Client: The target is a STAS domain-containing protein from Propionibacteriales: MSEQDRRLWHVTLTVAGDTVEPMLLRGALSRLREERPFIDTVEFTQNSAELQFWDEGAAMLDVASLALRLWSEHRESAGLPNWETVGLEVVEKSVRDTRGGVRSDQLTAPAPHPFHL

The starting nanobody, numbered sequentially along its chain, is: QVKLEESGGGSVQTGGSLRLTCAASGRTFSSYAMGWFRQAPGKEREFVSGIGSSGVPKGYADSVKGRFTISRDNAKNTVDLQMNSLKPEDTAIYYCAAARSILLMFLPGGDDYWGQGTQVTVSS

Modelled complex:
Amino acid sequence: MSEQDRRLWHVTLTVAGDTVEPMLLRGALSRLREERPFIDTVEFTQNSAELQFWDEGAAMLDVASLALRLWSEHRESAGLPNWETVGLEVVEKSVRDTRGGVRSDQLTAPAPHPFHL
Amino acid sequence: QVKLEESGGGSVQTGGSLRLTCAASGRTFSSYAMGWFRQAPGKEREFVSGIGSSGVPKGYADSVKGRFTISRDNAKNTVDLQMNSLKPEDTAIYYCAAARSILLMFLPGGDDYWGQGTQVTVSS
């Protein structure tokens, strides 16, 4: 009877490819988000973009496979460049909430790192 | 195995309000994400709003933000779309959709279910 039986997943999808005029890219990404308002955030550079959203699913792999299809199925209709998926992160909400903020970097070798990781 | 029936459509003047209801029957409604889509004459079907199985909204089209509110009642197996401050450009057939994931409503061959639609007409 737990609410966790519904299983909420945070998805981060990273795509990248050839450099595109930033104004054209902004326009195409805006159209994608307008057509798909469940997408929470979109960040981009002239040759990459990162999309984030929440999805519900029983298994991580089911959510992952649907996320990968989102780009491949809708890229062309929005006028987006022929970029590839180069990164995918799918993390359950409870785990994501616990990991927020600080990472465990205490085991780091003696490299010069700016800490407050 | 989920059947959806929309109701509450009709004609209204600009500035008016309507409340659409989508009634679901069949298997467990509470495990499905729900959405409203609309299609105006001569235009492609567009997403209006979605809501997760827990009742958390999953986005609103920019054209309806602040005017439309999606909600669900898992005890009654319904999802509602409250439409306020209606404009002529809101004129469309409104469709209810259900799927195990909101992404399935946007992908071909998915496990999604659709109602027959209800007409909303907003006159000047």

Consultant: All structures here are computed, and each change in binding reflects a prediction model's assessment of the interface, not a measurement.

Client: The first step is L104F+L107E in the nanobody's CDR3. What happens?

Consultant: Predicted affinity decreases sharply. In the starting design, L104 rests on the target's L66, and L107 lies against its R69 and E73. The variant has no reliable docked structure, so its contacts are unknown. A glutamate near E73 could be repelled, or the phenylalanine could be too bulky, but the two are not separated here. The starting design remains the incumbent.

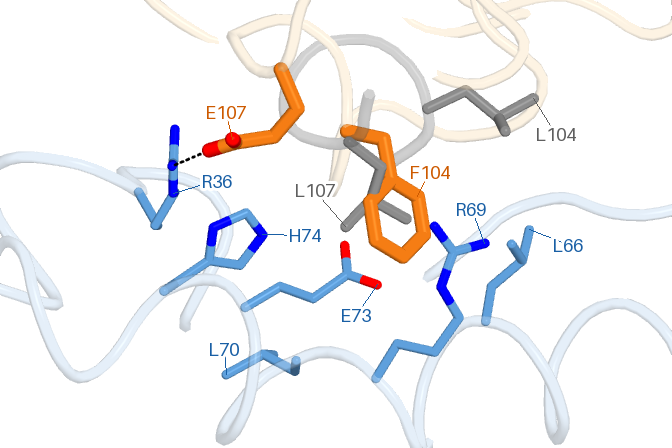
L104F+L107E near target L66, R69 and E73, with old side chains gray, new ones orange and target residues blue. In every panel, a dashed line is a polar contact in that particular model; only those that persist from model to model count as bonds in the text.

Client: What about K58Y+F106Y, in CDR2 and CDR3?

Consultant: Computed binding goes down. K58 only grazes the target, whereas Y58 settles against target F38. Y106 keeps the phenylalanine's packing on target R36 and F38 and its backbone hydrogen bond to H74. Binder I102 and L103 even gain contacts, so the contacts don't explain the decline.

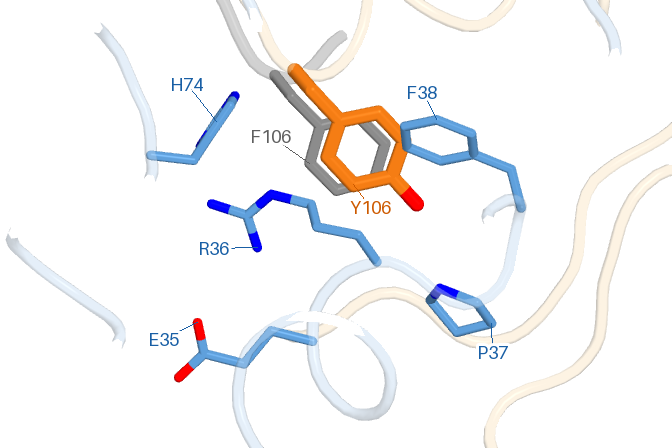
F106Y beside target R36, F38 and H74.

Client: And R100Y alone, in CDR3?

Consultant: Predicted affinity is essentially unchanged. The arginine just brushes target E56. The tyrosine packs against and hydrogen-bonds to target E3, with a backbone hydrogen bond to R6. These partners lie near the target's N-terminus, which may be too flexible to reward them. The mutation is not kept.

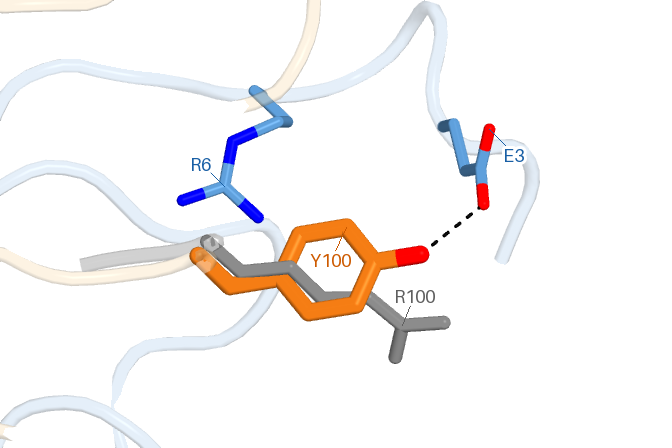
R100Y with target E3 and R6.

Client: How does K58N+I102H fare?

Consultant: There is a large decrease in predicted affinity, and the model cannot place the nanobody with confidence. I102, in CDR3, normally packs against target F38, while K58 makes only glancing contact. A polar histidine may be a poor partner for that aromatic ring, although the asparagine could also contribute.

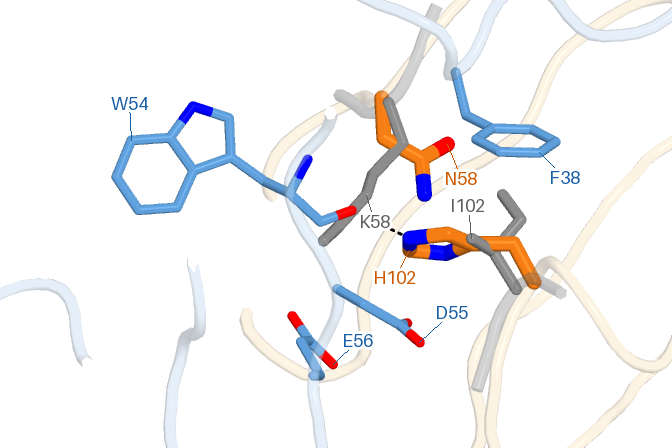
K58N+I102H near target F38, W54, D55 and E56.

Client: What does S31T do in CDR1?

Consultant: Computed binding holds about level. S31 has no consistent partner in this model, while the threonine, larger by a methyl group, lies against target E3 and R6 and makes a backbone hydrogen bond to R6. Again, added contact near the N-terminus brings no clear benefit, and the serine stays.

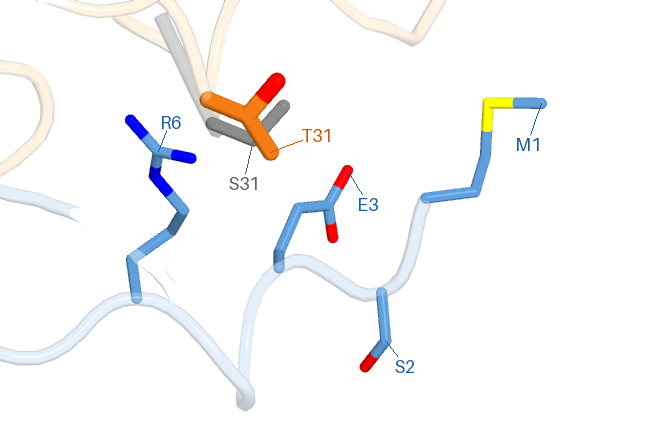
S31T alongside target M1, S2, E3 and R6.

Client: Next is S53D+L103Y.

Consultant: Computed binding goes down steeply, with no dependable model of the complex. S53, in CDR2, hydrogen-bonds to target E56, so an aspartate there would bring like charges together. L103, in CDR3, nestles among target F38, F53, D55 and L66, a largely hydrophobic site that may not accommodate tyrosine. Either mutation could be responsible.

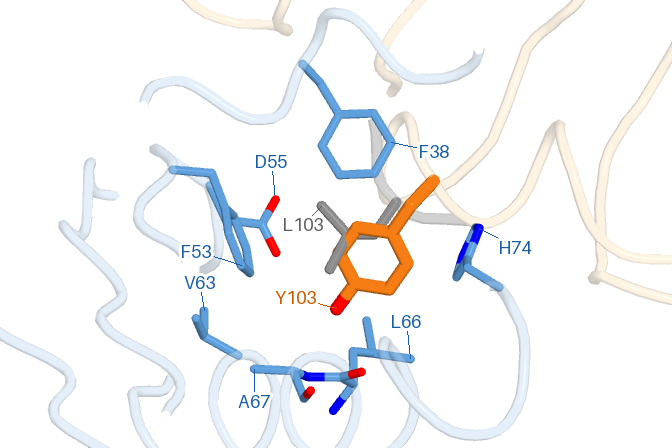
L103Y among target F38, F53, D55 and L66.

Client: And L103A by itself?

Consultant: Predicted affinity decreases by a wide margin, and the docking again becomes uncertain. Alanine removes the branched part of the side chain that reaches target F38, F53 and L66. Since nothing else is mutated, I infer that filling this hydrophobic site is central to the interface.

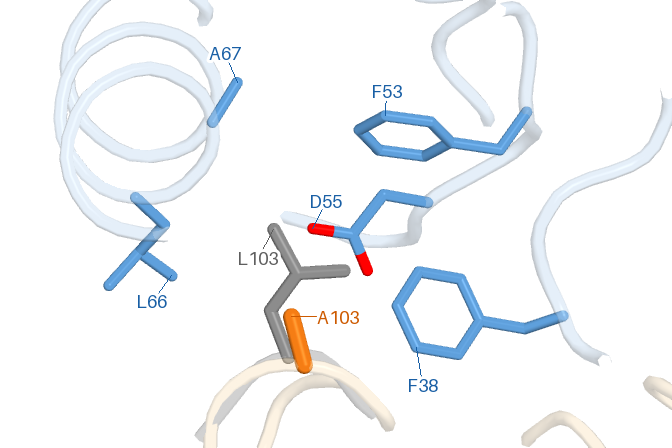
L103A, laid onto the earlier design's pose, with target F38, F53, D55 and L66.

Client: What comes of K58L?

Consultant: It makes little difference to computed binding. Like the lysine, the leucine only skims the target, here at L8, F38 and W54. Elsewhere, binder S54 gains a hydrogen bond to target E56, and framework D62 trades an unfavorable approach to target E34 for a salt bridge with R33, to no net advantage. The lysine's charge appears dispensable, but the incumbent stands.

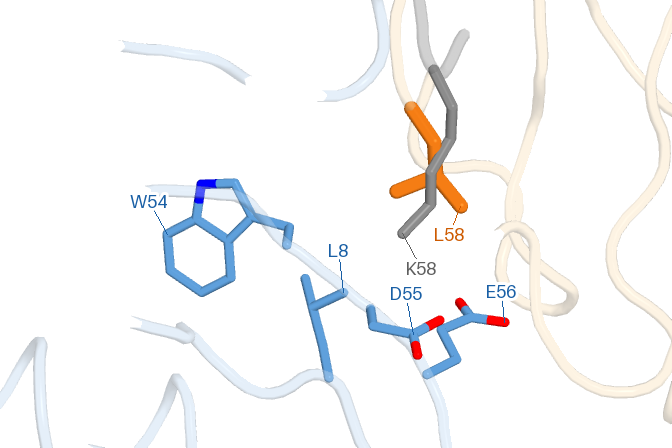
K58L near target L8, W54, D55 and E56.

Client: How about I102Y?

Consultant: Computed binding goes down a long way. The isoleucine's contact with target F38 gives way to a complex too uncertain to interpret. Aromatic rings often pair well, but this position seems to need a compact aliphatic side chain, perhaps because of limited room or the shape of the loop.

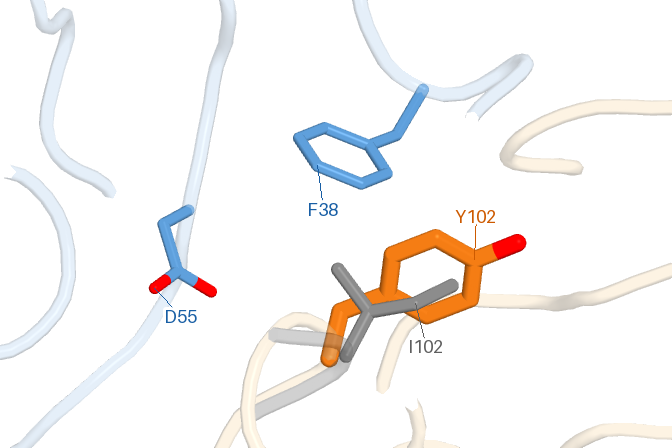
I102Y next to target F38 and D55.

Client: What follows from S101G in CDR3?

Consultant: Predicted affinity decreases. S101 hydrogen-bonds to target D55, whereas glycine makes only slight contact with D55 and E56. The backbones of binder I102 and L103 pick up hydrogen bonds to D55, but F106 loses its bond to target H74. The serine probably helps both through its hydroxyl and by keeping the loop less flexible than glycine would.

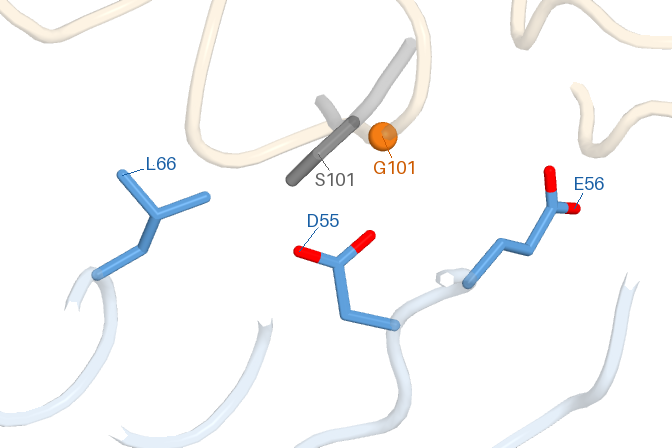
S101G with target D55, E56 and L66.

Client: Now R100N+I102R.

Consultant: Predicted affinity decreases severely, and no trustworthy binding mode emerges. R100 has little contact to lose, but I102R puts a long, charged side chain where isoleucine meets target F38. The nearby acidic D55 and E56 evidently do not rescue the pair. Earlier steps make me suspect position 102, though this one cannot isolate it.

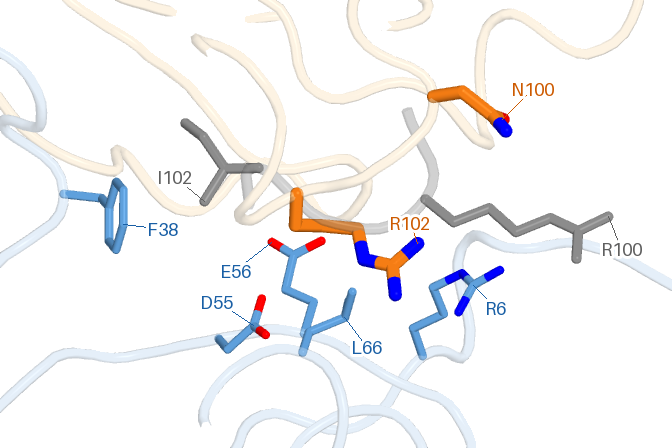
R100N+I102R near target R6, F38, D55 and E56.

Client: What is the result of L103P?

Consultant: Computed binding goes down, though less than with alanine. Proline keeps contact with target F38, D55 and L66 but no longer reaches F53. Binder L107 gains contact with L66, while F106 loses its hydrogen bond to H74. The ring may partly fill the site while constraining the backbone, leaving leucine the better fit.

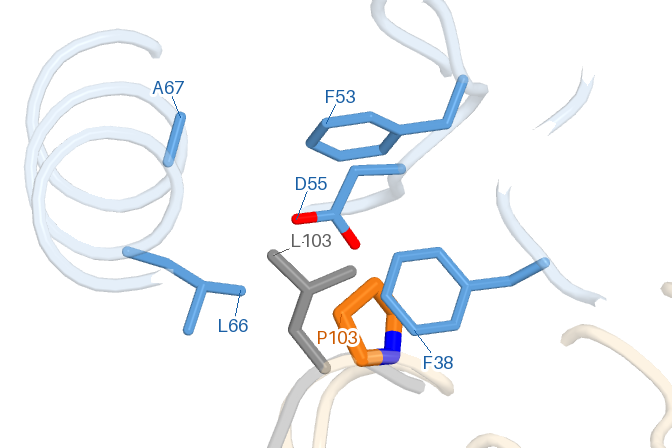
L103P amid target F38, F53, D55 and L66.

Client: And P108K, further along CDR3?

Consultant: Predicted affinity increases. P108 rests on target E73 and makes a backbone hydrogen bond to R69, while K108 has backbone hydrogen bonds to both. Unlike proline, lysine has a backbone NH to donate, which plausibly matters more than its charge, since no salt bridge appears. Binder R100 also comes to lie against target R6. This variant becomes the incumbent.

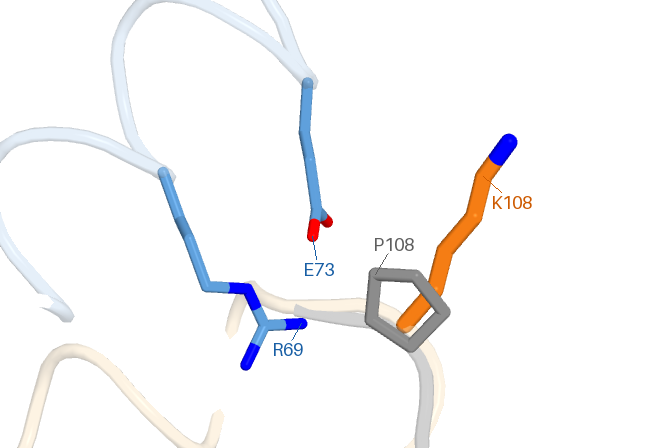
P108K beside target R69 and E73.

Client: On that background, what does S31R do?

Consultant: Computed binding stays much the same. In the new incumbent S31 touches target E3 and R6, but the arginine finds no lasting partner, despite the acidic E3. Binder R100 loses both its backbone hydrogen bond to R6 and its like-charge proximity to it, which may offset each other. Position 31 looks tolerant, and the serine is retained.

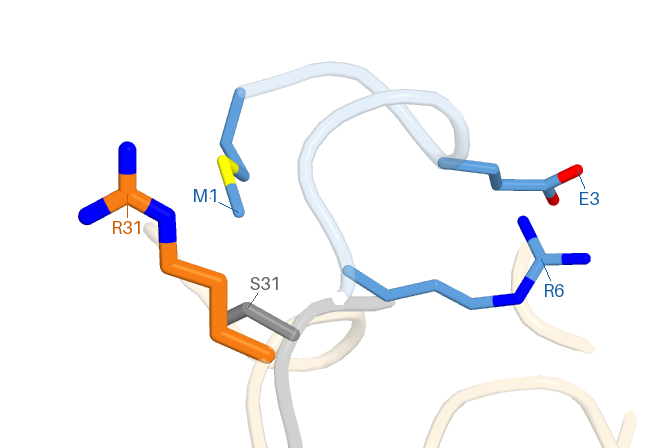
S31R near target M1, E3 and R6.

Client: How does K58R+R100L compare?

Consultant: Computed binding goes up. R58 packs against target W54, which the lysine only brushed, and arginine's flat guanidinium group suits an aromatic face. L100 keeps the packing and backbone hydrogen bond with target R6, adds contact with M1, and removes a positive charge from beside R6. Binder I102 gains a backbone hydrogen bond to D55, while S31 leaves E3. Neither mutation can be credited alone, and both join P108K in the incumbent.

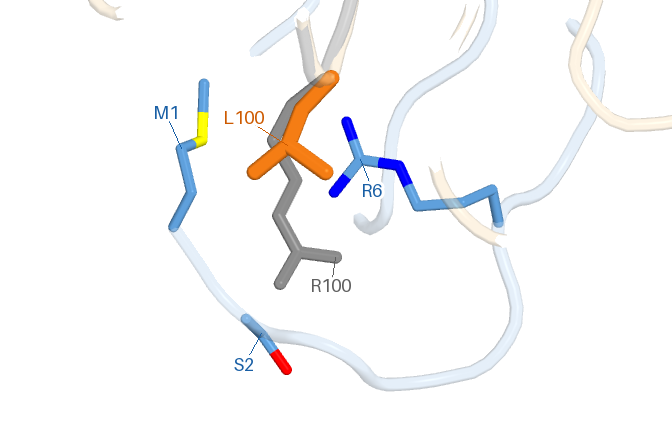
R100L with target M1, S2 and R6.

Client: Then L100M+F106W?

Consultant: Predicted affinity decreases. M100 retains the backbone hydrogen bond to target R6 but loses leucine's packing on M1 and R6. W106 preserves the phenylalanine's contacts and spreads onto target E35, P37 and H74. The lost packing might outweigh that broader coverage, or the larger ring might fit less comfortably. The pair is dropped.

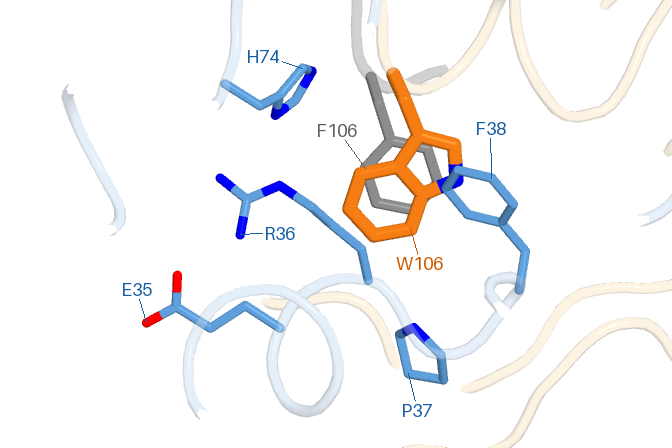
F106W against target E35, R36, P37, F38 and H74.

Client: What about L104F+L107N?

Consultant: Computed binding goes down heavily. F104 stays on target L66 and also reaches R69. N107 hydrogen-bonds to E73 and touches H74, but gives up leucine's packing along L66, R69 and E73. Packing is also lost between binder R58 and W54, L100 and R6, and L103 and D55, despite some new contacts elsewhere. This helix seems to prefer a nonpolar partner at 107, but both replacements there come with L104F, so the cause remains open.

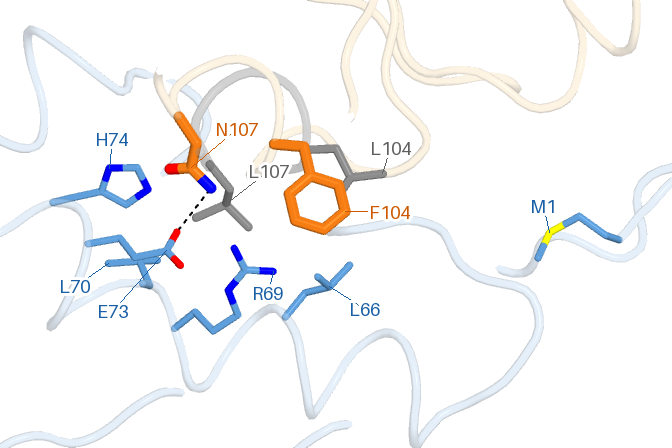
L104F+L107N along target L66, R69, E73 and H74.

Client: And R58Y+I102Y?

Consultant: The decrease in predicted affinity is large. Y58 loses the arginine's packing on target W54 and only grazes F38. Y102 keeps the backbone hydrogen bond to D55 but leaves F38 to lie against L8, W54, D55 and E56. Given the earlier result for I102Y alone, these extra contacts probably cannot replace isoleucine's fit on F38, and losing R58 may add to the cost.

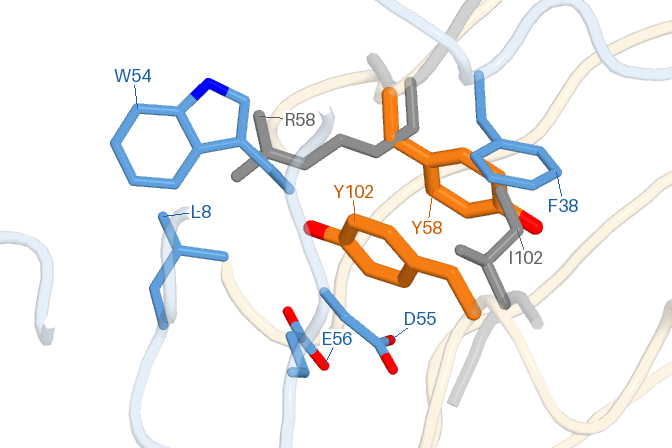
R58Y+I102Y among target L8, F38, W54, D55 and E56.

Client: Which design is best overall?

Consultant: The one carrying K58R+R100L+P108K. Its modelled interface is confident, and its predicted affinity is far above that of the starting nanobody.

Its sequence is: QVKLEESGGGSVQTGGSLRLTCAASGRTFSSYAMGWFRQAPGKEREFVSGIGSSGVPRGYADSVKGRFTISRDNAKNTVDLQMNSLKPEDTAIYYCAAALSILLMFLKGGDDYWGQGTQVTVSS

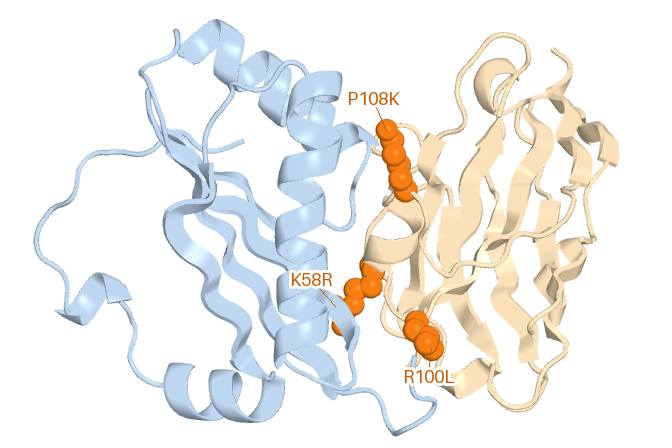
The final complex, with the target pale blue, the binder pale orange and the side chains that differ from the start as orange spheres.

Client: So what does this target want from a binder?

Consultant: The predictions favor a hydrophobic CDR3 core held by hydrogen bonds. Binder L103 fills the site formed by target F38, F53, L66 and A67, and I102 adds a compact aliphatic contact on F38. Single mutations also support serine at 101, bonded to target D55, and replacing proline at 108 with lysine, whose backbone engages R69 and E73.

Paired mutations give less direct support for binder L104 and L107 on the target's L66 to E73 helix, F106 on R36 and F38, and the small, neutral S53 facing E56. At the edges, arginine at 58 against target W54 and leucine at 100 against M1 and R6 are favored together, while position 31 matters little.

The predictions argue against shortening L103, putting tyrosine at 102 or glycine at 101 and, more tentatively, placing polar or charged groups at 102 and 107 or an acid at 53. Larger aromatics deserve caution too, since they often add contacts here without improving computed binding.